Q: The target is a phosphotyrosine protein phosphatase I domain-containing protein from Pseudomonadota.

Target sequence: MQHDGTGSKPENRHKYLQGALIVERPLNVLFLCTGNSARSILAEAILNHSGKGRFNAFSAGSHPSGTVNPFVLELLKQQGFATEGLRSKAWSEFATPDSPKLDFVFTVCDNAAGEVCPVWPGQPMTAHWGIEDPAAVTGDDTARRHAVSRALHMLNRRIALFTNLPFAKLDRLSLQNRLDTIGDLRKQGE

Starting minibinder sequence: MTLQELLRALARVTNRALRRMRAAGDDDPERWPLYMDILGAAAGGRRDTRESYRRARRDLRRLARRLARLDMTPDEREMYAVIEEILAALDREE

Folding the sequences together gives this model.
Amino acid sequence: MQHDGTGSKPENRHKYLQGALIVERPLNVLFLCTGNSARSILAEAILNHSGKGRFNAFSAGSHPSGTVNPFVLELLKQQGFATEGLRSKAWSEFATPDSPKLDFVFTVCDNAAGEVCPVWPGQPMTAHWGIEDPAAVTGDDTARRHAVSRALHMLNRRIALFTNLPFAKLDRLSLQNRLDTIGDLRKQGE
Amino acid sequence: MTLQELLRALARVTNRALRRMRAAGDDDPERWPLYMDILGAAAGGRRDTRESYRRARRDLRRLARRLARLDMTPDEREMYAVIEEILAALDREE
Repeated sequence: MQHDGTGSKPENRHKYLQGALIVERPLNVLFLCTGNSARSILAEAILNHSGKGRFNAFSAGSHPSGTVNPFVLELLKQQGFATEGLRSKAWSEFATPDSPKLDFVFTVCDNAAGEVCPVWPGQPMTAHWGIEDPAAVTGDDTARRHAVSRALHMLNRRIALFTNLPFAKLDRLSLQNRLDTIGDLRKQGE
Repeated sequence: MTLQELLRALARVTNRALRRMRAAGDDDPERWPLYMDILGAAAGGRRDTRESYRRARRDLRRLARRLARLDMTPDEREMYAVIEEILAALDREE
């Protein structure tokens, strides 16, 4: 017997957006940060884990570093998240004919001042979910591990709010307002 | 114009071209990733470090060559011109 306490009923897995989603399939979500080494990697791993069967998560960078932060990989493995296939890559990989059709694009950089997010093919919904860069924390390895842990906690909270949205009951404007509200929680929830 | 001002100008022109392409319903599989890569290179160069400048120089040279292979639109000719000014400015700082 299945009920909503385990995430979703089988029919809810295929219908996530009232009037805004034409295709009954897992929703494709791209997380962006500049380097695609820490924050967006964490978000991809979290959503693929907590949203399994409902979402496909990806990550990319506007200016990728080319490597995944080793403290991020360490923490994800310790917490039981899948790490296979995580890599730092350019956001242009998601604008080709072979790339997944994106339903959502979230920026997770803590500083979007002055830059306009690029428009995307297929017109996914976008929101800014910025958090502080854990790689910018000064100090020893303990301080850096703590910074990555704080980033994981913050992203996990936002992703939980996102996955629990009543997608079947929200029109596109209402959904956009909810996505933006999730992004504004940085002041209240850290 | 300073190097930082040129990098911002490149981002503005490239975003304008992206908006025009979207508004026209133009789903060009070659131009869309190219413009996104140009925008990314401009953003990376704005970090204002020696390493970011070396990378921006390599990336923008490659991207300028890709632009030059197109039958360039006015926006693309403007992007190309701004990239050439950025490359000249980066060469002076090396």

A: Every structure here, and every gain, loss or tie in binding, is computed rather than measured.

Q: True or false: M36V with R55M would cost the binder some of its binding.

A: True, predicted binding falls sharply, and the starting design remains the template. The binder's M36, on helix 2, lies against target W91, S92, P118 and W120, while its R55, on helix 3, hydrogen-bonds to target H63 and the P64 backbone. The variant cannot be placed reliably on the target, and neither substitution can be blamed alone.

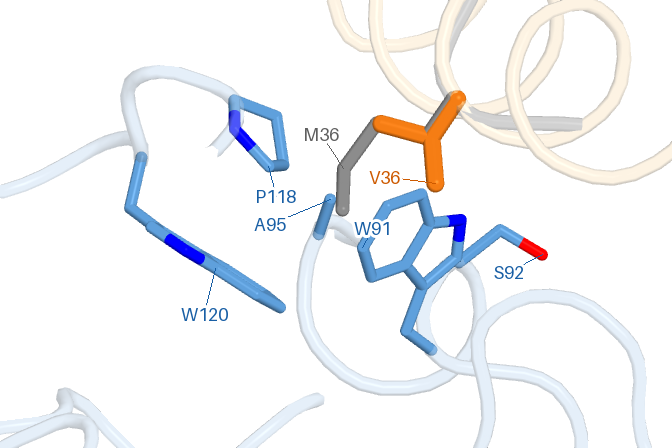
M36V overlaid on the template's pose near target W91, S92, P118 and W120, with the old side chain gray, the new one orange and target residues blue. In every panel, a dashed line is a polar contact in that particular model; the text follows the consensus of the predictions, so the two can differ.

Q: Does the L39F variant still hold onto the target as well as before?

A: No, it is predicted to hold less well. The binder's L39, on helix 2, rests against target W91 and P118. Phenylalanine also reaches target E115 and C117, and helix 1 gains contacts, but binder R46 loses its salt bridge to E115 and binder R55 its hydrogen bond to target P64. The larger ring may shift how the binder sits.

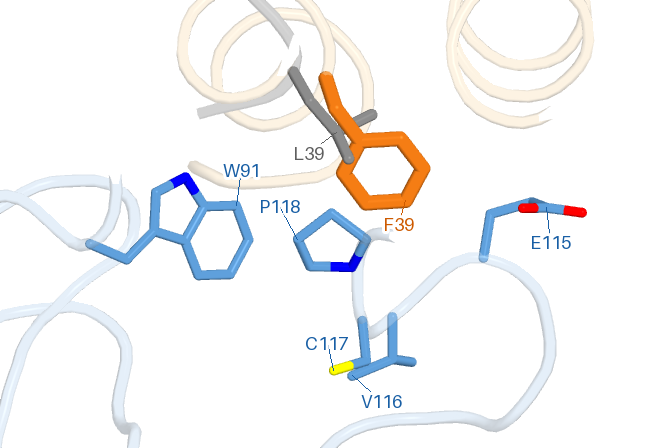
L39F beside target W91, E115, C117 and P118.

Q: Tell me whether the variant with D37F and R47S gains or loses affinity.

A: It loses a great deal of predicted affinity and has no dependable bound pose. In the template's helix 2, D37 hydrogen-bonds to target S92 and R47 leans on target T34. Phenylalanine cannot make that bond and serine has little reach, so either could contribute.

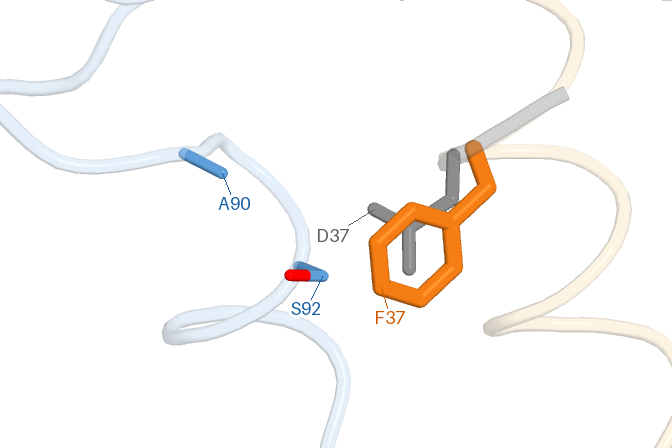
D37F beside target A90 and S92.

Q: How does the variant with N15Q and R62A fare against the template?

A: It fares better in the predictions and becomes the template. On binder helix 1, N15 only grazes target P118, whereas the longer glutamine brushes the target loop from V116 to V119. Binder position 62, on helix 3, makes no lasting contact either way, and binder R46 loses its salt bridge to target E115. These contacts do not clearly explain the gain or assign it to one substitution.

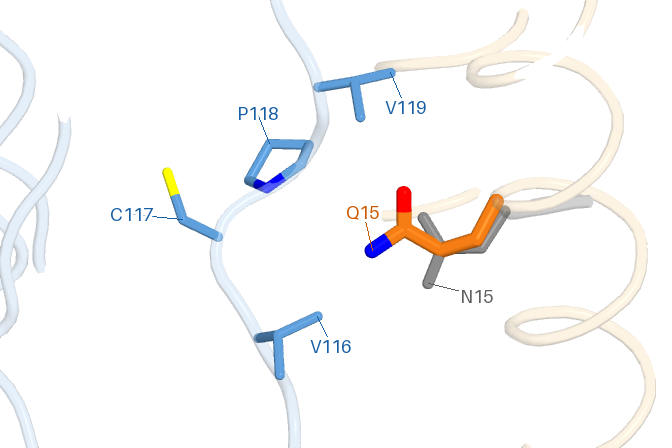
N15Q beside target V116, C117, P118 and V119.

Q: Does A43I reduce how well the binder holds on?

A: No, the modelled hold is about the same, and the template keeps A43. This helix 2 alanine has no stable contact with the target. Isoleucine reaches target W91, but the added hydrophobic contact brings no clear benefit here.

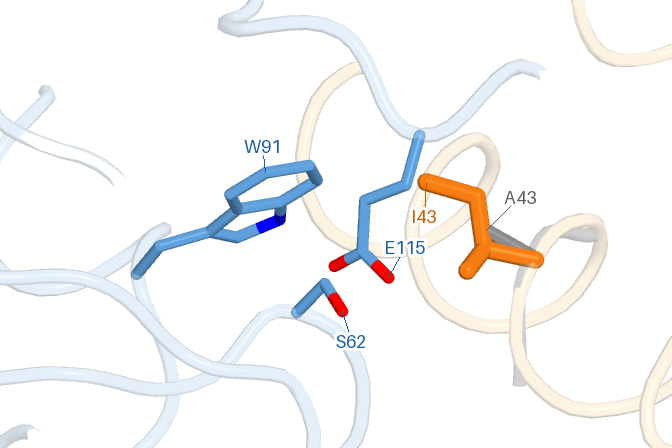
A43I beside target S62, W91 and E115.

Q: True or false: R55K would cost the binder some binding.

A: True, and the predicted loss is large. The binder's R55 lies against target H63 and hydrogen-bonds to the P64 backbone, while lysine keeps neither contact. Both are positively charged, so the difference probably lies in the reach and hydrogen-bonding geometry of arginine's flat guanidinium group.

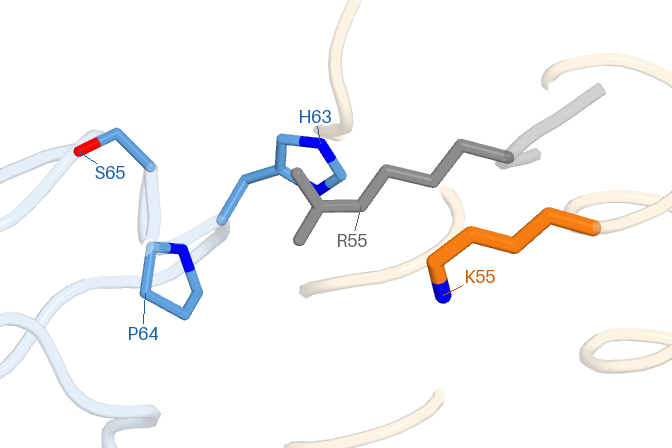
R55K beside target H63, P64 and S65.

Q: With R22Q, L39W and G40F, does the binder hold on as well as before?

A: No, its computed hold is far weaker, and no reliable pose emerges. In the template, R22 on helix 1 meets target V119 and Q123, L39 meets target W91 and P118, and G40 skims target S62, H63 and W91. Two bulky rings may crowd this closely approaching face of helix 2, though the round does not separate them from R22Q.

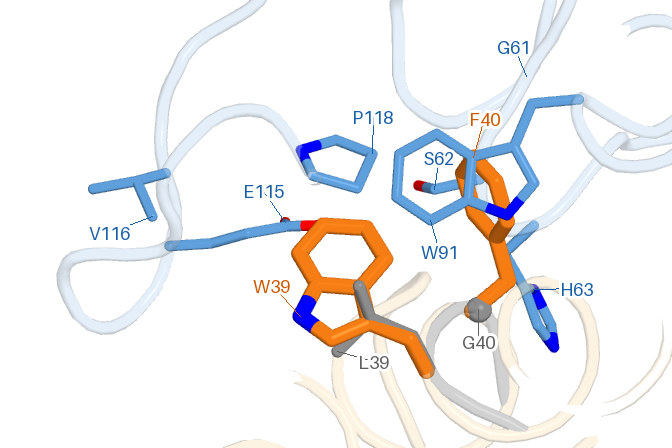
L39W and G40F overlaid on the template's pose near target S62, H63, W91 and P118.

Q: Tell me whether M36Y with G45R gains or loses affinity.

A: It loses heavily in predicted affinity, with no trustworthy placement on the target. The template's M36 sits among target W91, P118 and W120, and the backbone of its G45, also on helix 2, hydrogen-bonds to target H63. A tyrosine hydroxyl may suit that greasy patch poorly, or arginine may disturb the backbone contact.

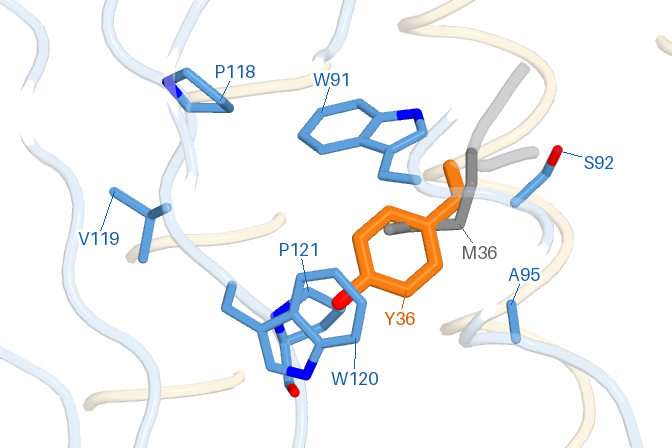
M36Y beside target W91, S92, A95, P118 and W120.

Q: How does the variant with R22I, L39M and G45R fare?

A: Far worse, by prediction. Binder I22 still touches target V119 and Q123, and binder M39 still touches target W91 and P118. However, binder position 45 trades its backbone hydrogen bond with target H63 for contact with target T34, and binder R55 stops resting on H63. Disruption around that histidine is a plausible cause, although no substitution is isolated.

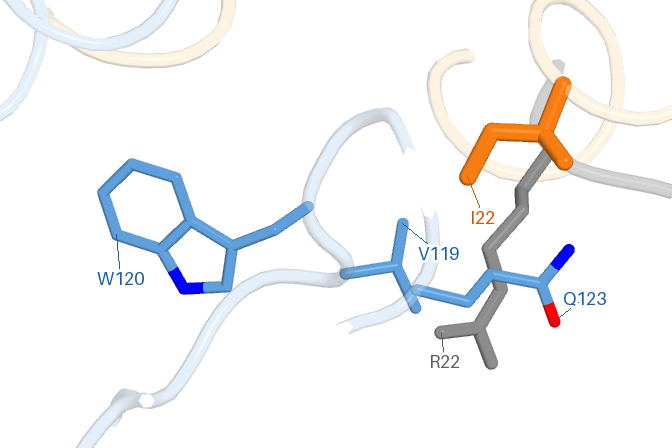
R22I beside target V119, W120 and Q123.

Q: Do G44E and R55D together reduce the binder's hold?

A: No, the predicted hold is roughly unchanged, and the template stays. Binder G44, on helix 2, only skims target H63, whereas glutamate settles against it. Binder D55 touches and hydrogen-bonds to H63, giving up arginine's bond to target P64. Elsewhere, binder W32 swaps target V119 for A95, and binder L39 leaves target W91. The new histidine contacts may make up for the missing arginine.

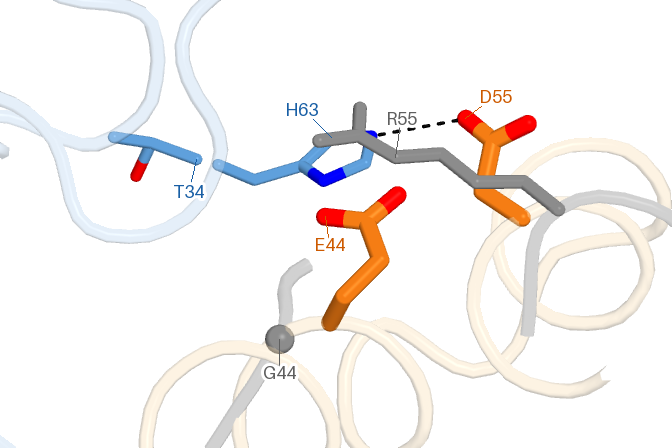
R55D and G44E near target T34 and H63, with the old binder overlaid on the new pose.

Q: True or false: combining L18A, R22V and A43L would cost some binding.

A: True, binding is predicted to drop. On binder helix 1, A18 loses leucine's contact with target V119, and V22 keeps V119 but no longer reaches target Q123. Binder L43 picks up target V116, while binder W32 loses target W120. Shortening the helix 1 side chains may loosen their cover of this target loop, but the effects are not separated.

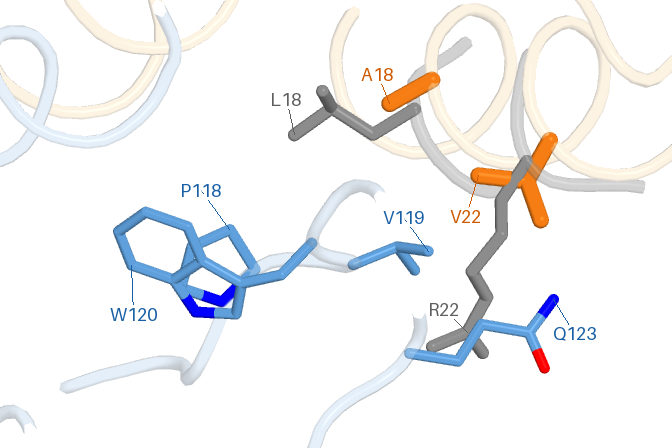
R22V and L18A beside target P118, V119, W120 and Q123.

Q: Does the variant with only A43L hold on as well as the template?

A: Yes, about as well in the model, and it is not adopted. Where alanine has no regular partner, leucine just brushes target W91, G114 and E115. This suggests that the previous round's loss owes more to L18A, R22V or both.

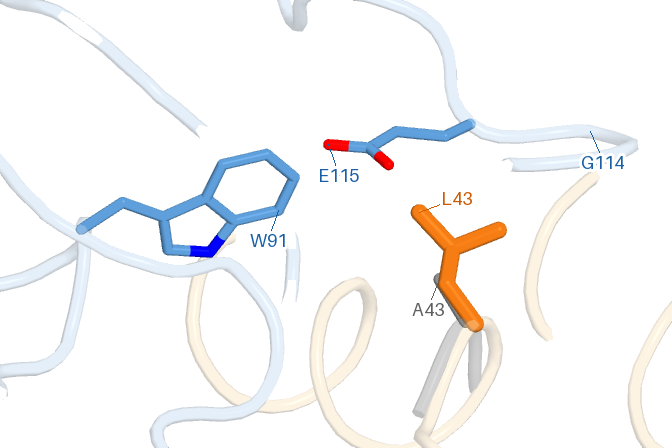
A43L beside target W91, G114 and E115.

Q: Tell me whether the R19T variant gains or loses affinity.

A: It loses predicted affinity. The binder's R19, on helix 1, lightly touches target V119, and the shorter threonine does not. Binder A43 gains target V116, but binder W32 and M36 lose target V119 and P118, respectively. The arginine may therefore support the surrounding packing more than its own faint contact implies.

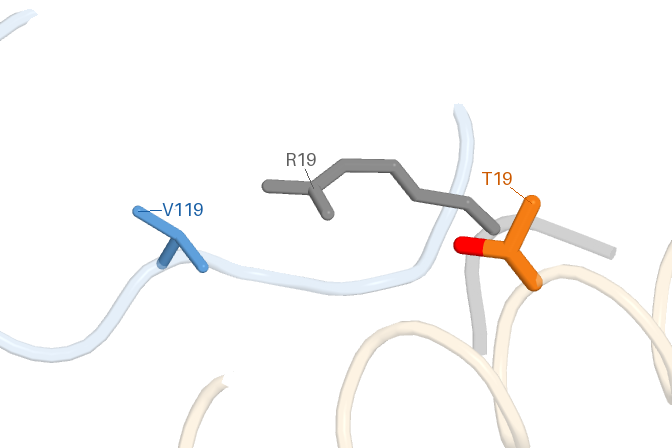
R19T beside target V119.

Q: How does the M36F variant fare compared with the template?

A: It is predicted to fare better, and M36F joins the template. Phenylalanine keeps methionine's backbone hydrogen bond to target W91 and its contacts with W91, S92, P118 and W120, then adds target A95. Binder W32 also moves from target V119 to A95. A nonpolar ring seems to fill this tryptophan-lined patch more fully. The earlier valine and tyrosine came with other substitutions, so they are not clean comparisons.

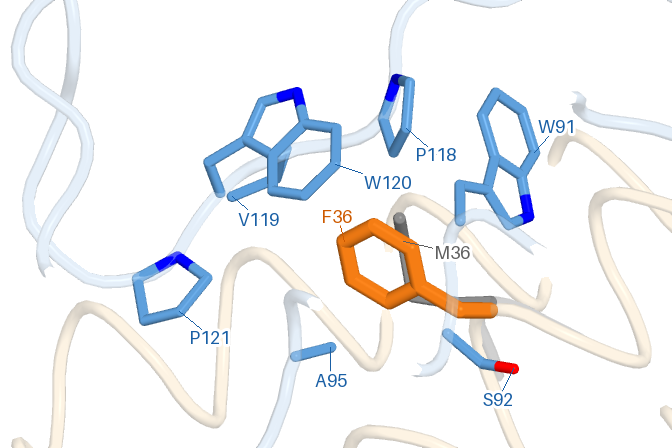
M36F beside target W91, S92, A95, P118 and W120.

Q: Does E84R weaken the binder's hold?

A: No, the expected hold is essentially unaffected, and the template keeps E84. This position on binder helix 4 makes no sustained target contact with either side chain, which probably explains why reversing its charge matters little.

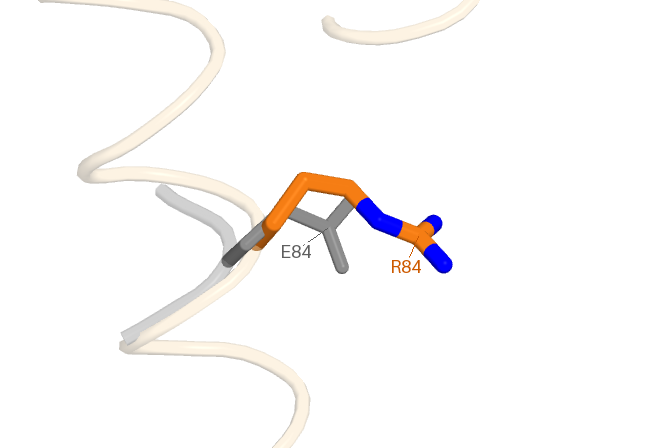
E84R, with no target residue near enough to be drawn.

Q: True or false: M21L, P29R and A43I together would cost some binding.

A: False, predicted binding improves, and all three enter the template. In a binder loop, R29 keeps proline's contact with target P97 and adds a salt bridge to target D98. Binder I43 reaches target W91, while position 21 on binder helix 1 stays out of contact.

Elsewhere, binder D26 engages target P121 and G122, and binder R46 regains target E115. Binder Q15, R22 and G45 lose hydrogen bonds to target C117, W120 and H63, respectively. The charge pair with D98 is an appealing explanation, since A43I alone was neutral on an earlier template, but no variant isolates it.

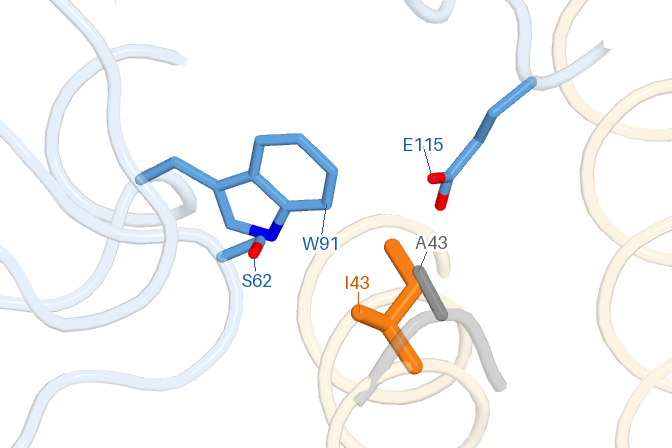
A43I near target S62, W91 and E115.

Q: Does the A41S variant hold on as well as before?

A: Yes, about as well by prediction, so the template keeps A41. At this position on binder helix 2, both alanine and serine merely graze target H63, and the added hydroxyl finds no hydrogen bond to the target.

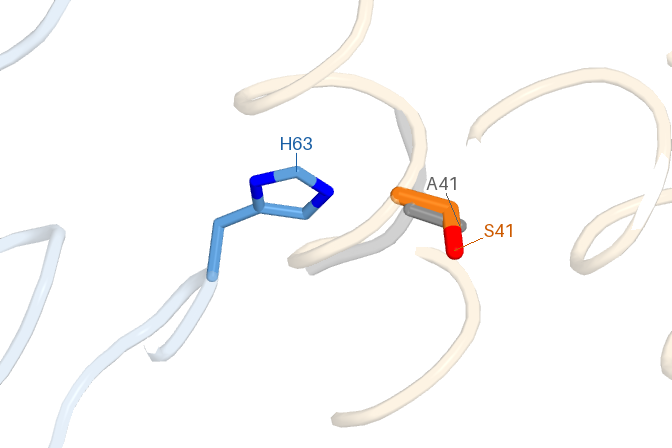
A41S beside target H63.

Q: Tell me whether the variant with R19P, D37S and L39E gains or loses affinity.

A: Its computed affinity falls steeply, and its pose is uncertain. The template's R19 now rests on target V119, its D37 hydrogen-bonds to target S92, and its L39 lies against target W91 and P118. Proline may kink helix 1, serine may miss the hydrogen bond, and glutamate brings charge to a nonpolar surface. Any of these could contribute.

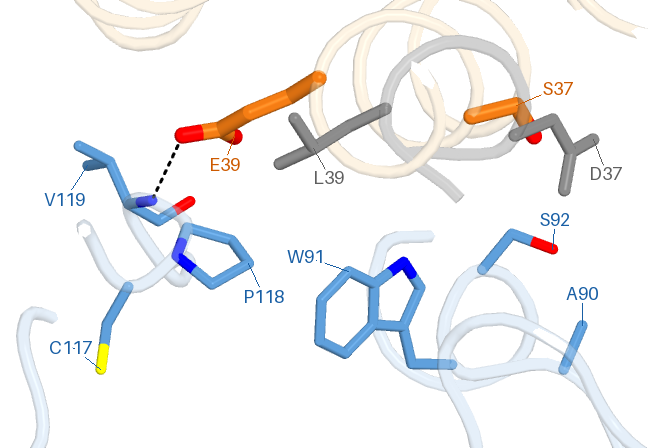
L39E and D37S beside target W91, S92, C117 and P118.

Q: Which design is best overall?

A: The one carrying N15Q, M21L, P29R, M36F, A43I and R62A. It is predicted to bind far better than the starting design, and its interface is modelled with confidence.

Final sequence: MTLQELLRALARVTQRALRRLRAAGDDDRERWPLYFDILGAAIGGRRDTRESYRRARRDLRALARRLARLDMTPDEREMYAVIEEILAALDREE

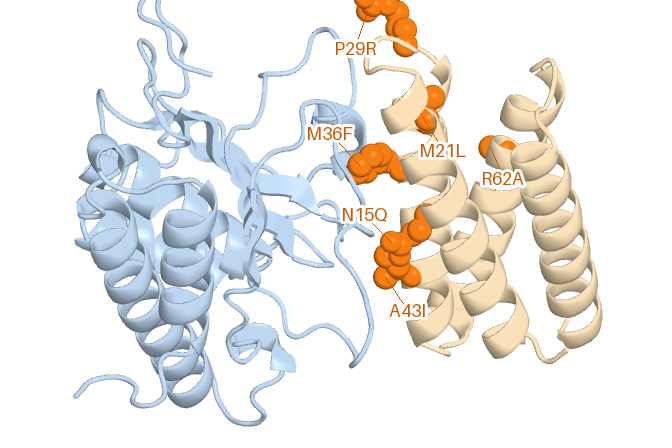
The whole final complex, with the target pale blue, the binder pale orange and side chains that differ from the start as orange spheres.

Q: What does this target want from a binder?

A: The predictions favor a hydrophobic face on helix 2 against target W91, A95, P118 and W120. On the binder, that means tryptophan at 32, phenylalanine over methionine at 36, and leucine over phenylalanine at 39, while 43 accepts alanine, leucine or isoleucine. They also favor long helix 1 side chains, such as R19 and R22, over target V119.

Polar contacts surround this core: binder R29 pairs with target D98, binder D37 with target S92, and binder R46 with target E115, while binder D26 meets the target's G122 backbone. Target H63 appears to need a partner, supplied by binder R55 or, about equally, by E44 with D55.

The predictions argue against lysine at binder position 55 and threonine at 19. With less certainty, because these came in combinations, they also discourage bulky replacements for binder G40 and G45, shorter side chains at 18 and 22, loss of D37, charge at 39 and proline within helix 1.